Designing an antibody Fv against thioredoxin

The target is thioredoxin from Bacillota, a small protein that reduces disulfide bonds through a pair of active-site cysteines.

Target sequence: MIKELEKDTFKEDLQNGTVLVDFYSKTCGPCKMLSFILDDVDKTKGDDLSIIKIPFEENPDLVEEYGVEGYPTLIAFKDGEEVTRKAGLQQKPVILKMIEEAE

Starting antibody Fv: VH: QVQLQQSGPRLVRPSQTLSLTCAISGDSISSDLAFWSWIRQSPSRGLEWLGRTFYFRKWFNDYAVSVKSRITVNPDTSRNQFTLQLNSVTPEDTALYYCARGPEGGDGYYSDTLHYWGQGTLVTVSS VL: QSALTQPASVSGSPGQSITISCTGTSSDVGLYRNVNWYQQHPDKAPKVLLYEVSKRPSGVSSRFSGSKSGNTASLTISGLQAEDQADYHCSSGSSSDAAVFGGGTKLTVL

Folding the sequences together gives this model.
């Protein structure tokens, strides 16, 4: 399942299994490309993965909290704990490996 | 290496459409992770990013807020080139126009930096 | 108007170091890693000098360095040489446009 950030449930959502978070910019070309790749990842993983997209322009508090320095940035969580992160555009095989590490 | 060659008229009358072409060699316009941009330069405003086109599964366009209502950037895959069209021009659109490509390519696609530039075309808008 | 502020001119002598500033806002320079510097000699297209604040493309001298603090980015040129006399432009990603530029700085080498 893939969705945009819901601030009031975000911390609870992170506690539930494997979660991939995408900090993105609305004007960033690589971020637009990553969105299509994440759609493919979502189709592949189905209910085994939650993907949450965070537009950083509207969420400076979360950018600071998670120490995000560039866009896009992908962060994989397992049961609320950060497992790994990658900055910049990533292709599907790399993303699937990030998810595998958080399973 | 990637090279960008510009062409188009150098004089355009007010209210008409400014139309420029950027021909690409050493790369394909539909390359993954390439952004094809138009930028202009004037003494009063310096450099201004105008817009871009790029391909990733489909064509995308992004346009600067200041010109969004008047600009179109079109890819032409058969000729390996892209065009700028700026409608309803005024003398304020007089500038040196550049096409550019970013980023550098390969696995360094983490920014929109303009690594390759065309030679520039000075366009004068006057009656 | 997301224009970034640069000094209109800077001067220095051969062998000295100079710094050119680029000040934006929390919606561009203060927020985006995509902060770039371009060098432009007379009658030439701009050439990328630094990208992502401080990264040098292949072929750019290590005399050129970059940094950012808060809403201000800086280009430093050490060991100033006559061929460094040019215009210098900064750019940043922004919340509304994919790129916004500074007004440019003319560097004179005396």
């Amino acid at each position: 399942m893939i969705k945009e950030l819901e601030k009031d449930t975000f911390k609870e959502d992170l506690q539930n299994g494997t979660v991939l978070v995408d900090f993105y910019s609305k004007t960033c070309g690589p971020c637009k490309m990553l969105s299509f790749i994440l759609d493919d990842v979502d189709k592949t993983k189905g209910d085994d993965l939650s993907i949450i997209k965070i537009p950083f322009e509207e969420n400076p508090d979360l950018v600071e909290e998670y120490g995000v320095e560039g866009y896009p940035t992908l962060i994989a969580f397992k049961d609320g704990e950060e497992v790994t992160r990658k900055a910049g555009l990533q292709q599907k095989p790399v993303i699937l490996k990030m998810i595998e590490e958080a399973e | 290496q990637v090279q960008l060659q510009q062409s188009g008229p150098r004089l355009v009358r007010p209210s008409q459409t400014l139309s420029l072409t950027c021909a690409i060699s050493g790369d394909s316009i539909s390359s993954d992770l390439a952004f094809w941009s138009w930028i202009r330069q004037s003494p009063s405003r310096g450099l201004e990013w105008l817009g871009r086109t790029f391909y990733f599964r489909k064509w995308f366009n992004d346009y600067a807020v200041s010109v969004k209502s008047r600009i179109t950037v079109n890819p032409d895959t058969s000729r390996n080139q892209f065009t700028l069209q700026l409608n309803s021009v005024t003398p304020e659109d007089t500038a040196l126009y550049y096409c550019a490509r970013g980023p550098e390519g390969g696995d360094g696609y983490y920014s929109d930096t303009l690594h390759y530039w065309g030679q520039g075309t000075l366009v004068t808008v006057s009656s | 108007q997301s224009a970034l502020t640069q000094p209109a001119s800077v001067s220095g002598s051969p062998g000295q170091s100079i710094t050119i500033s680029c000040t934006g806002t929390s919606s561009d320079v203060g927020l985006y890693r995509n902060v770039n510097w371009y060098q432009q000699h007379p009658d030439k297209a701009p050439k990328v000098l630094l990208y992502e604040v401080s990264k040098r493309p292949s072929g750019v001298s290590s005399r050129f360095s970059g940094s950012k603090s808060g809403n201000t980015a800086s280009l430093t040129i050490s060991g100033l040489q006559a061929e460094d006399q040019a215009d210098y432009h900064c750019s940043s990603g922004s919340s509304s446009d994919a790129a916004v530029f500074g007004g440019g700085t003319k560097l004179t080498v005396l």

The site surrounds target Cys28, Gly29 and Pro30. On one side, a helix offers nonpolar Met33, Phe36 and Ile37 between charged Lys32 and Asp40. On another lie Ser25, Thr27, Phe56, Glu57 and Val63, and the loops around Tyr71 and Leu89 complete the surface.

All structures and binding outcomes described here are computed, not measured. Each variant is built on the best design so far and compared with it. Numbering runs sequentially along each chain and follows no antibody scheme.

1. The first variant puts leucine in place of heavy-chain Phe35, arginine in place of light-chain Leu31 and aspartate in place of light-chain Ser96. It outperforms the starting design in silico. The arginine keeps the contact with target Phe56 and also reaches Pro60. The new leucine only grazes target Gly29, Pro30 and Met33, where phenylalanine sat snugly, and the aspartate stays at the fringe of target Thr27. Arginine's reach may help, but its share cannot be separated. All three replacements are carried forward.

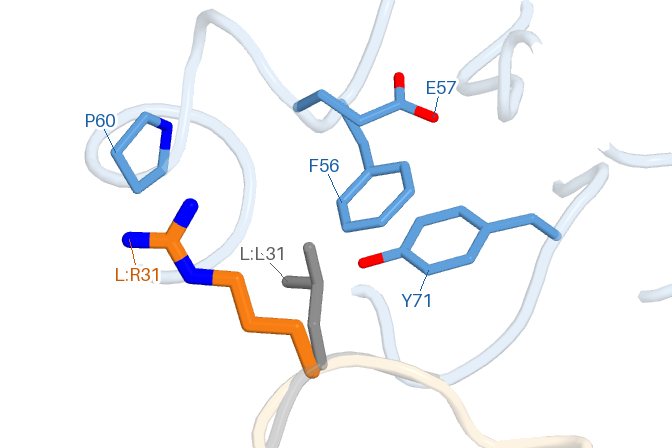
Arginine in place of light-chain Leu31, with the old side chain gray, the new one orange, and target Phe56, Glu57, Pro60 and Tyr71 blue. Throughout, dashed lines are the polar contacts of just the one model drawn; the text goes by what most predictions agree on, which may be fewer bonds.

2. With lysine in place of heavy-chain Tyr109 and tyrosine in place of heavy-chain Asp112, the variant is far inferior by the score. Tyr109 formerly lay against target Gly70, Ala87 and Gly88, while Asp112 skimmed target Thr27 through Pro30. No reliable binding arrangement emerges, so crowding by the new ring is only a possibility.

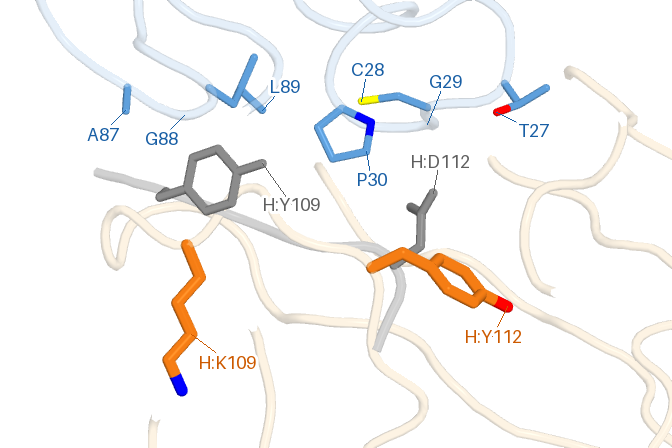
Heavy-chain Lys109 and Tyr112, laid onto the earlier pose, near target Thr27 through Pro30 and Ala87 through Leu89.

3. Phenylalanine in place of heavy-chain Leu33 and arginine in place of heavy-chain Tyr109 leave predicted binding about the same. The phenylalanine keeps target Leu89 and adds Met33 and Gln91. The arginine trades tyrosine's contacts for one with target Leu89. Gains and losses may cancel, and neither replacement is kept.

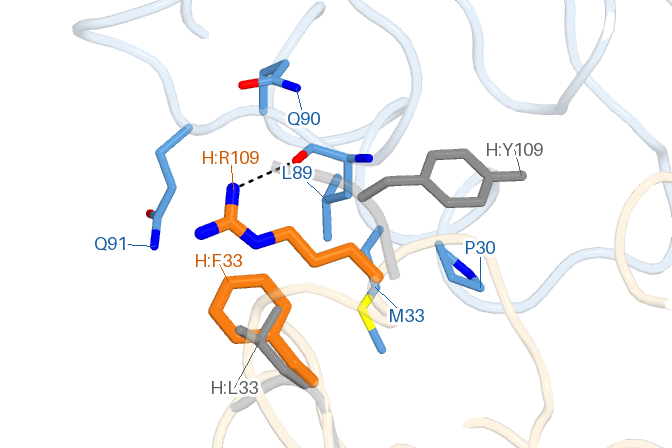
Heavy-chain Arg109 and Phe33 near target Met33, Leu89 and Gln91, with the old binder laid onto the new pose.

4. Lysine in place of heavy-chain Arg57, together with tryptophan in place of heavy-chain Phe60, is predicted to impair binding greatly. Both new residues still meet target Phe36, but lysine loses the salt bridge to target Asp40, and tryptophan loses the contact with target Lys32. Heavy-chain Lys58 also leaves target Phe36. A looser hold on this helix seems to outweigh a new backbone hydrogen bond between heavy-chain Tyr110 and target Tyr71.

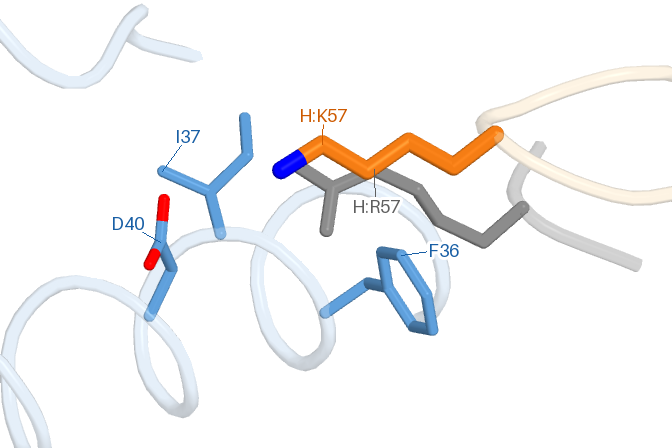
Lysine in place of heavy-chain Arg57, beside target Phe36, Ile37 and Asp40.

5. The heavy chain receives phenylalanine in place of Leu35, serine in place of Gly108 and asparagine in place of Tyr109. The variant is roughly level by the score. Phenylalanine restores close contact with target Gly29, Pro30 and Met33, while neither serine nor asparagine engages the target consistently. Packing regained in one loop may offset packing lost in another. The best design so far is unchanged.

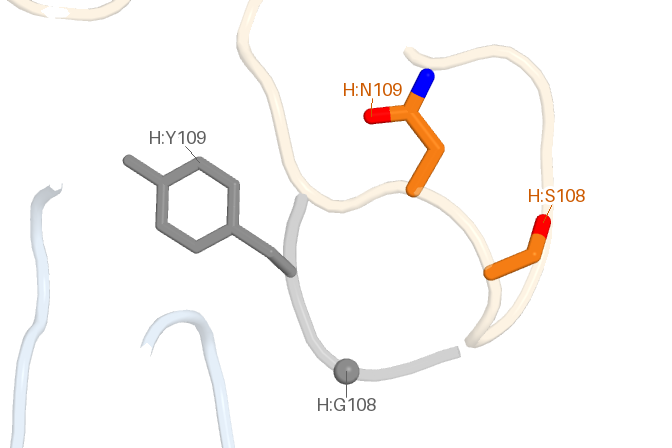
Heavy-chain Asn109 and Ser108, with the old binder laid onto the new pose.

6. This variant has phenylalanine in place of heavy-chain Leu35 and glycine in place of light-chain Asp96, and it underperforms in silico. The ring again settles against target Gly29, Pro30 and Met33, but heavy-chain Phe54 and Phe60 lose target Lys32. Glycine, like aspartate, only brushes target Thr27. Since the same phenylalanine appears in the level fifth variant, glycine's flexibility or the lost charge may contribute.

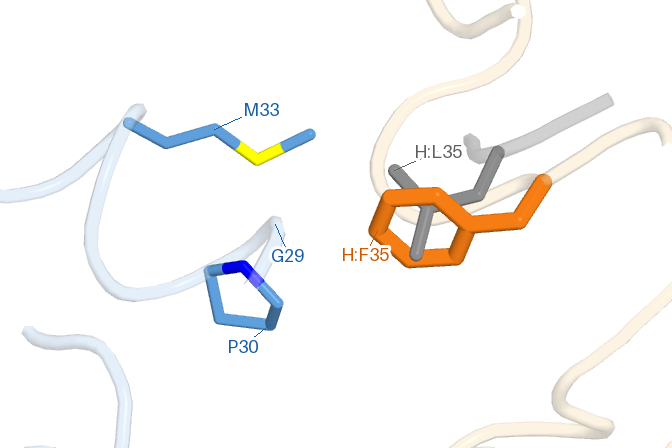
Phenylalanine in place of heavy-chain Leu35, beside target Gly29, Pro30 and Met33.

7. Placing phenylalanine in place of heavy-chain Tyr110 and isoleucine in place of heavy-chain Asp112 gives a design far inferior by the score. Tyr110 had no lasting target contact, and Asp112 only light ones around target Cys28. The new complex cannot be modelled with confidence, so contacts do not explain the loss. As in the second variant, removing Asp112 might disturb the loop's shape.

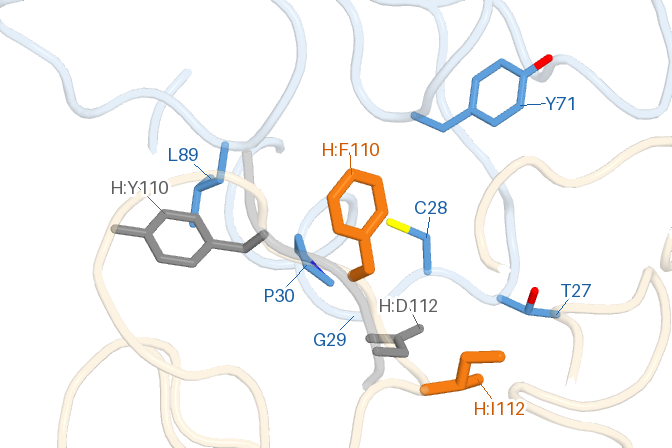
Heavy-chain Phe110 and Ile112, laid onto the earlier pose, near target Cys28, Pro30, Tyr71 and Leu89.

8. Valine in place of heavy-chain Phe56 and lysine in place of heavy-chain Arg57 are predicted to impair binding. The smaller valine retains target Met33 and Phe36 but no longer reaches Ile37. Lysine preserves the salt bridge to target Asp40 this time, yet loses arginine's contact with target Phe36. Charge pairing alone appears insufficient when the helix's nonpolar face is less well covered.

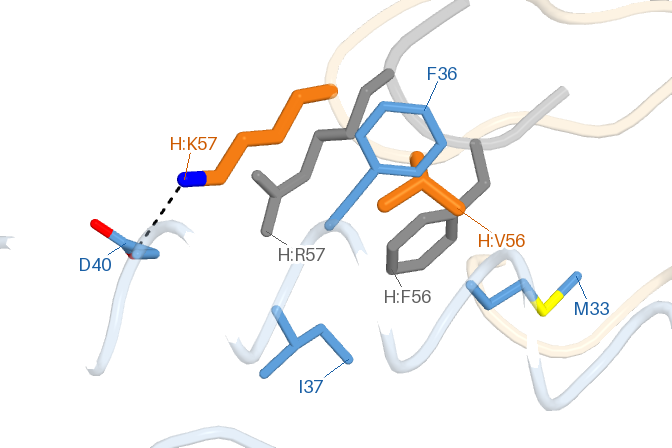
Heavy-chain Val56 and Lys57 with target Met33, Phe36, Ile37 and Asp40.

9. Carrying tryptophan in place of heavy-chain Phe54 and leucine in place of heavy-chain Arg57, the variant underperforms by a wide margin in silico. The binder shifts, and tryptophan lies on target Gly29 and Pro30 instead of Lys32 and Met33. Leucine cannot form the salt bridge to target Asp40 and also leaves Phe36, merely grazing Gln91. Either added bulk or lost charge could drive the movement.

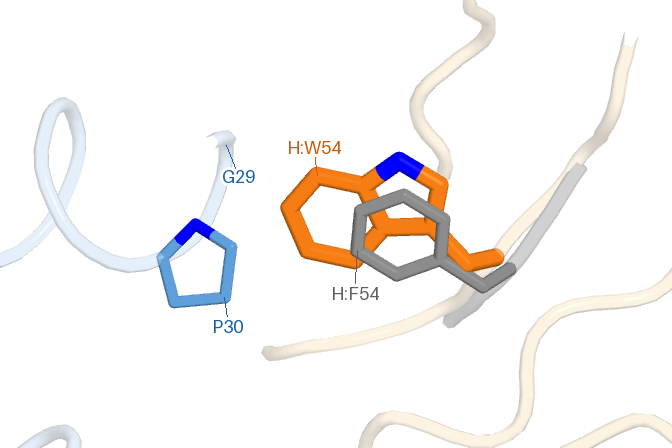
Heavy-chain Trp54 near target Gly29 and Pro30, with the old binder laid onto the new pose.

10. Alanine in place of heavy-chain Gly106 and aspartate in place of heavy-chain Ser111 are predicted to improve binding. Neither original residue touched the target consistently. Alanine still does not, and aspartate only brushes target Pro30, so the contacts explain little. Alanine restricts the backbone more than glycine and might steady the loop. Both replacements join the best design so far.

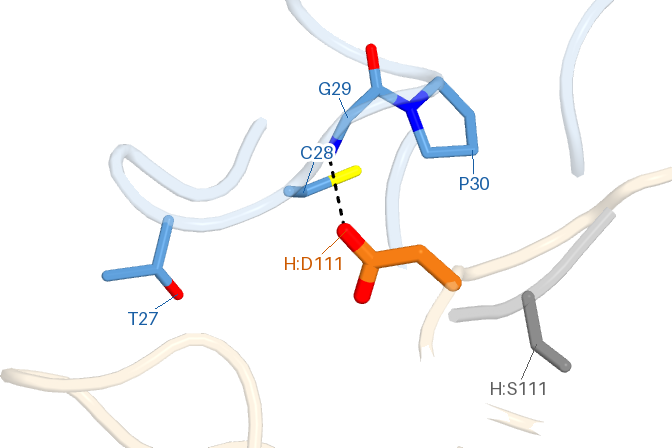
Aspartate in place of heavy-chain Ser111, beside target Thr27, Cys28, Gly29 and Pro30.

11. With phenylalanine in place of heavy-chain Leu114 and threonine in place of light-chain Ser95, the variant is superior by the score. Serine skimmed target Thr27 and Glu57, whereas threonine, with its extra methyl group, rests against target Phe56 and Glu57. Heavy-chain Asp111 now meets target Cys28, and light-chain Arg31 reaches target Val63. Heavy-chain position 114 stays off the target, so any effect there is presumably indirect. Both replacements are kept.

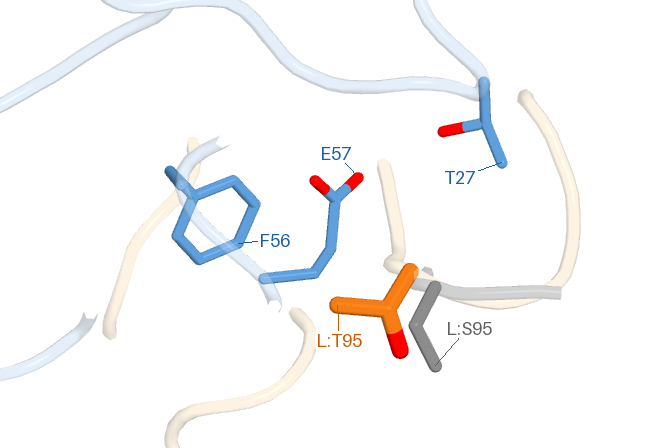
Threonine in place of light-chain Ser95, beside target Thr27, Phe56 and Glu57.

12. The next variant has alanine in place of heavy-chain Leu33 and methionine in place of heavy-chain Phe54. It underperforms severely in silico. Alanine gives up faint contacts with target Leu89 and Gln91, methionine keeps those with target Gly29 and Met33, and light-chain Arg31 loses target Val63. These modest changes hardly account for the drop, though the original side chains may help support their loops.

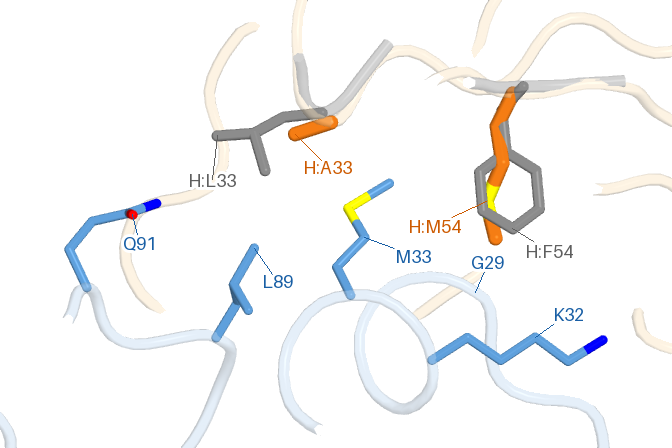
Heavy-chain Met54 and Ala33 with target Gly29, Met33, Leu89 and Gln91.

13. Glycine in place of heavy-chain Asp107 and leucine in place of light-chain Arg31 make the design far inferior by the score. Leucine keeps target Phe56 but exchanges Val63 for Glu57. Asp107 only grazed target Leu89 and Gln91, yet nearby heavy-chain Tyr109 now loses target Pro30 and its backbone hydrogen bond to target Leu89. The cost may therefore come from rearrangement beyond the replaced residues.

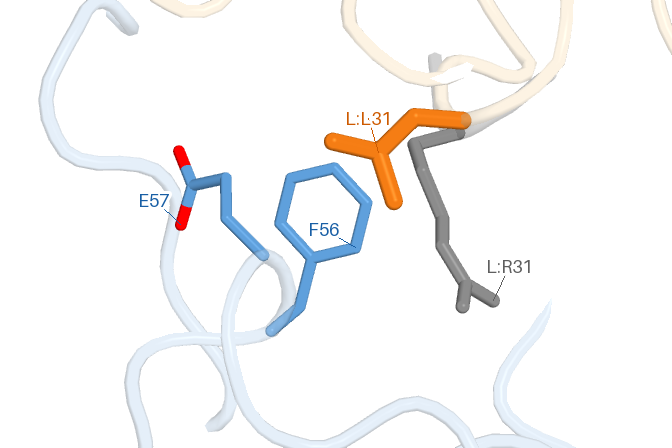
Light-chain Leu31 near target Phe56 and Glu57, with the old binder laid onto the new pose.

14. This variant combines tyrosine in place of heavy-chain Phe56, lysine in place of heavy-chain Arg57 and asparagine in place of light-chain Thr95. Together they are predicted to impair binding sharply. The binder shifts, and tyrosine hydrogen-bonds to target Asp40 but leaves Met33. Lysine holds the salt bridge without covering target Phe36, and asparagine withdraws from target Phe56 and Glu57. New polar contacts apparently fail to repay the lost packing.

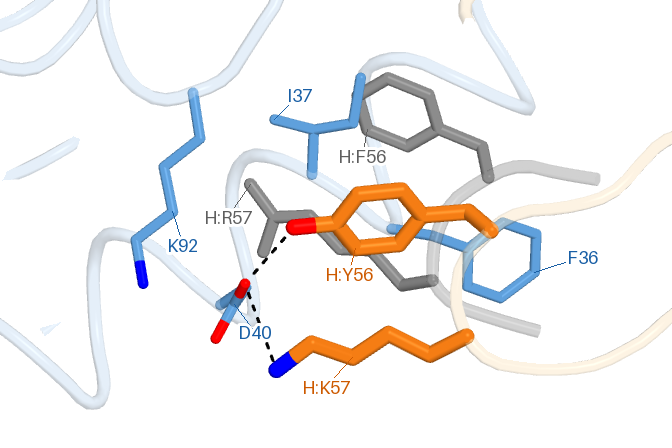
Heavy-chain Tyr56 and Lys57 near target Phe36, Ile37 and Asp40, with the old binder laid onto the new pose.

15. The light chain receives leucine in place of Arg31 and serine in place of Thr95, and the variant underperforms heavily in silico. Leucine loses target Val63, and serine loses target Phe56. Heavy-chain Tyr109 again gives up target Pro30 and its hydrogen bond to target Leu89. The resemblance to the thirteenth variant suggests that Arg31 helps orient the whole Fv, although neither tests it alone.

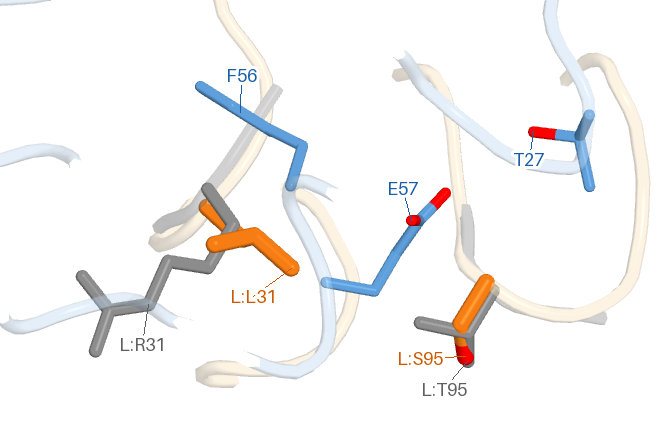
Light-chain Leu31 and Ser95 near target Thr27, Phe56 and Glu57, with the old binder laid onto the new pose.

16. Valine in place of heavy-chain Phe56 comes with asparagine in place of light-chain Tyr32 and isoleucine in place of light-chain Thr95. By the score, the result is far inferior. Previously the phenylalanine covered the target helix, the tyrosine hydrogen-bonded to target Ser25 and lay against Phe56 and Tyr71, and the threonine met target Phe56 and Glu57. The variant has no dependable modelled placement, but removing two rings plausibly weakens both sides of the interface.

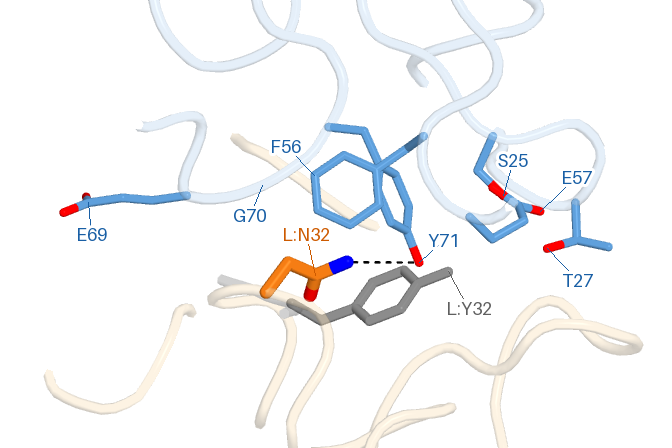
Asparagine in place of light-chain Tyr32, with target Ser25, Phe56, Glu57 and Tyr71.

17. Leucine in place of heavy-chain Arg57 and phenylalanine in place of heavy-chain Tyr109 are predicted to impair binding greatly. Leucine still touches target Phe36 but forfeits the salt bridge to Asp40. Phenylalanine moves from target Pro30 and Leu89 to Gly70, Tyr71 and Ala87, losing the backbone hydrogen bond. That bond does not use tyrosine's hydroxyl, so its loss suggests a repositioned loop.

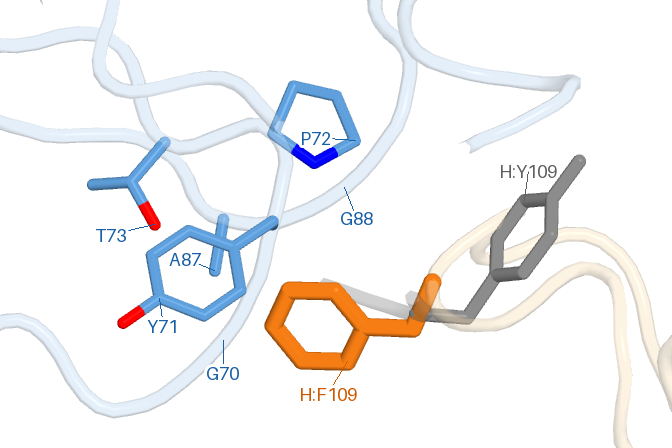
Heavy-chain Phe109 near target Gly70, Tyr71 and Ala87, with the old binder laid onto the new pose.

The best design overall is the eleventh variant, which far outperforms the start in silico and has a confidently predicted interface. It carries heavy-chain Leu35, Ala106, Asp111 and Phe114, with light-chain Arg31, Thr95 and Asp96.

Final sequence: VH: QVQLQQSGPRLVRPSQTLSLTCAISGDSISSDLALWSWIRQSPSRGLEWLGRTFYFRKWFNDYAVSVKSRITVNPDTSRNQFTLQLNSVTPEDTALYYCARGPEGADGYYDDTFHYWGQGTLVTVSS VL: QSALTQPASVSGSPGQSITISCTGTSSDVGRYRNVNWYQQHPDKAPKVLLYEVSKRPSGVSSRFSGSKSGNTASLTISGLQAEDQADYHCSSGSTDDAAVFGGGTKLTVL

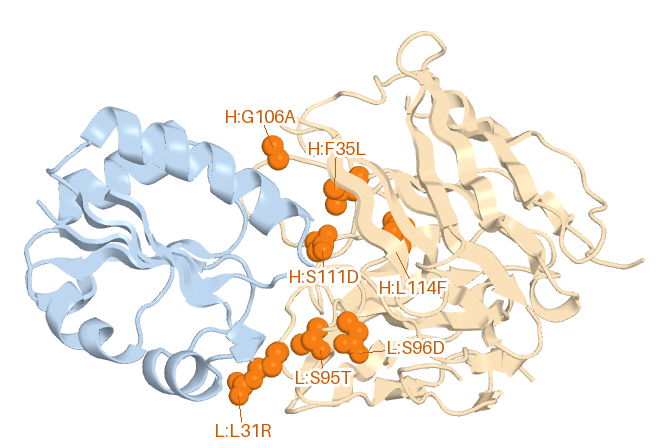
The whole final complex, with the target pale blue, the binder pale orange and side chains that differ from the start as orange spheres.

Along the target helix, the predictions favor aromatic packing flanked by complementary charges. Heavy-chain Phe54, Phe56 and Phe60 together cover target Met33, Phe36 and Ile37, while heavy-chain Asp62 pairs with target Lys32. Arginine suits heavy-chain position 57 because it both pairs with target Asp40 and lies against Phe36, a combination neither lysine nor leucine achieves in these models.

Near the active site, the predictions favor aspartate at heavy-chain position 111, hydrogen-bonded to the backbone of target Gly29, while heavy-chain Arg52 and light-chain Ser94 hold target Thr27. The backbones of heavy-chain Gly108 and Tyr109 bond to target Leu89, and the ring of heavy-chain Tyr110 covers target Gly70, Tyr71, Ala87 and Gly88. Around target Phe56, the preferred light-chain residues are a long arginine at 31, a hydrogen-bonding tyrosine at 32 and a compact threonine at 95.

The predictions disfavor shrinking the rings that face the helix, giving up heavy-chain Arg57 or light-chain Arg31, and putting bulky residues in place of heavy-chain Asp112. Because every variant combines replacements, each of these preferences remains an inference.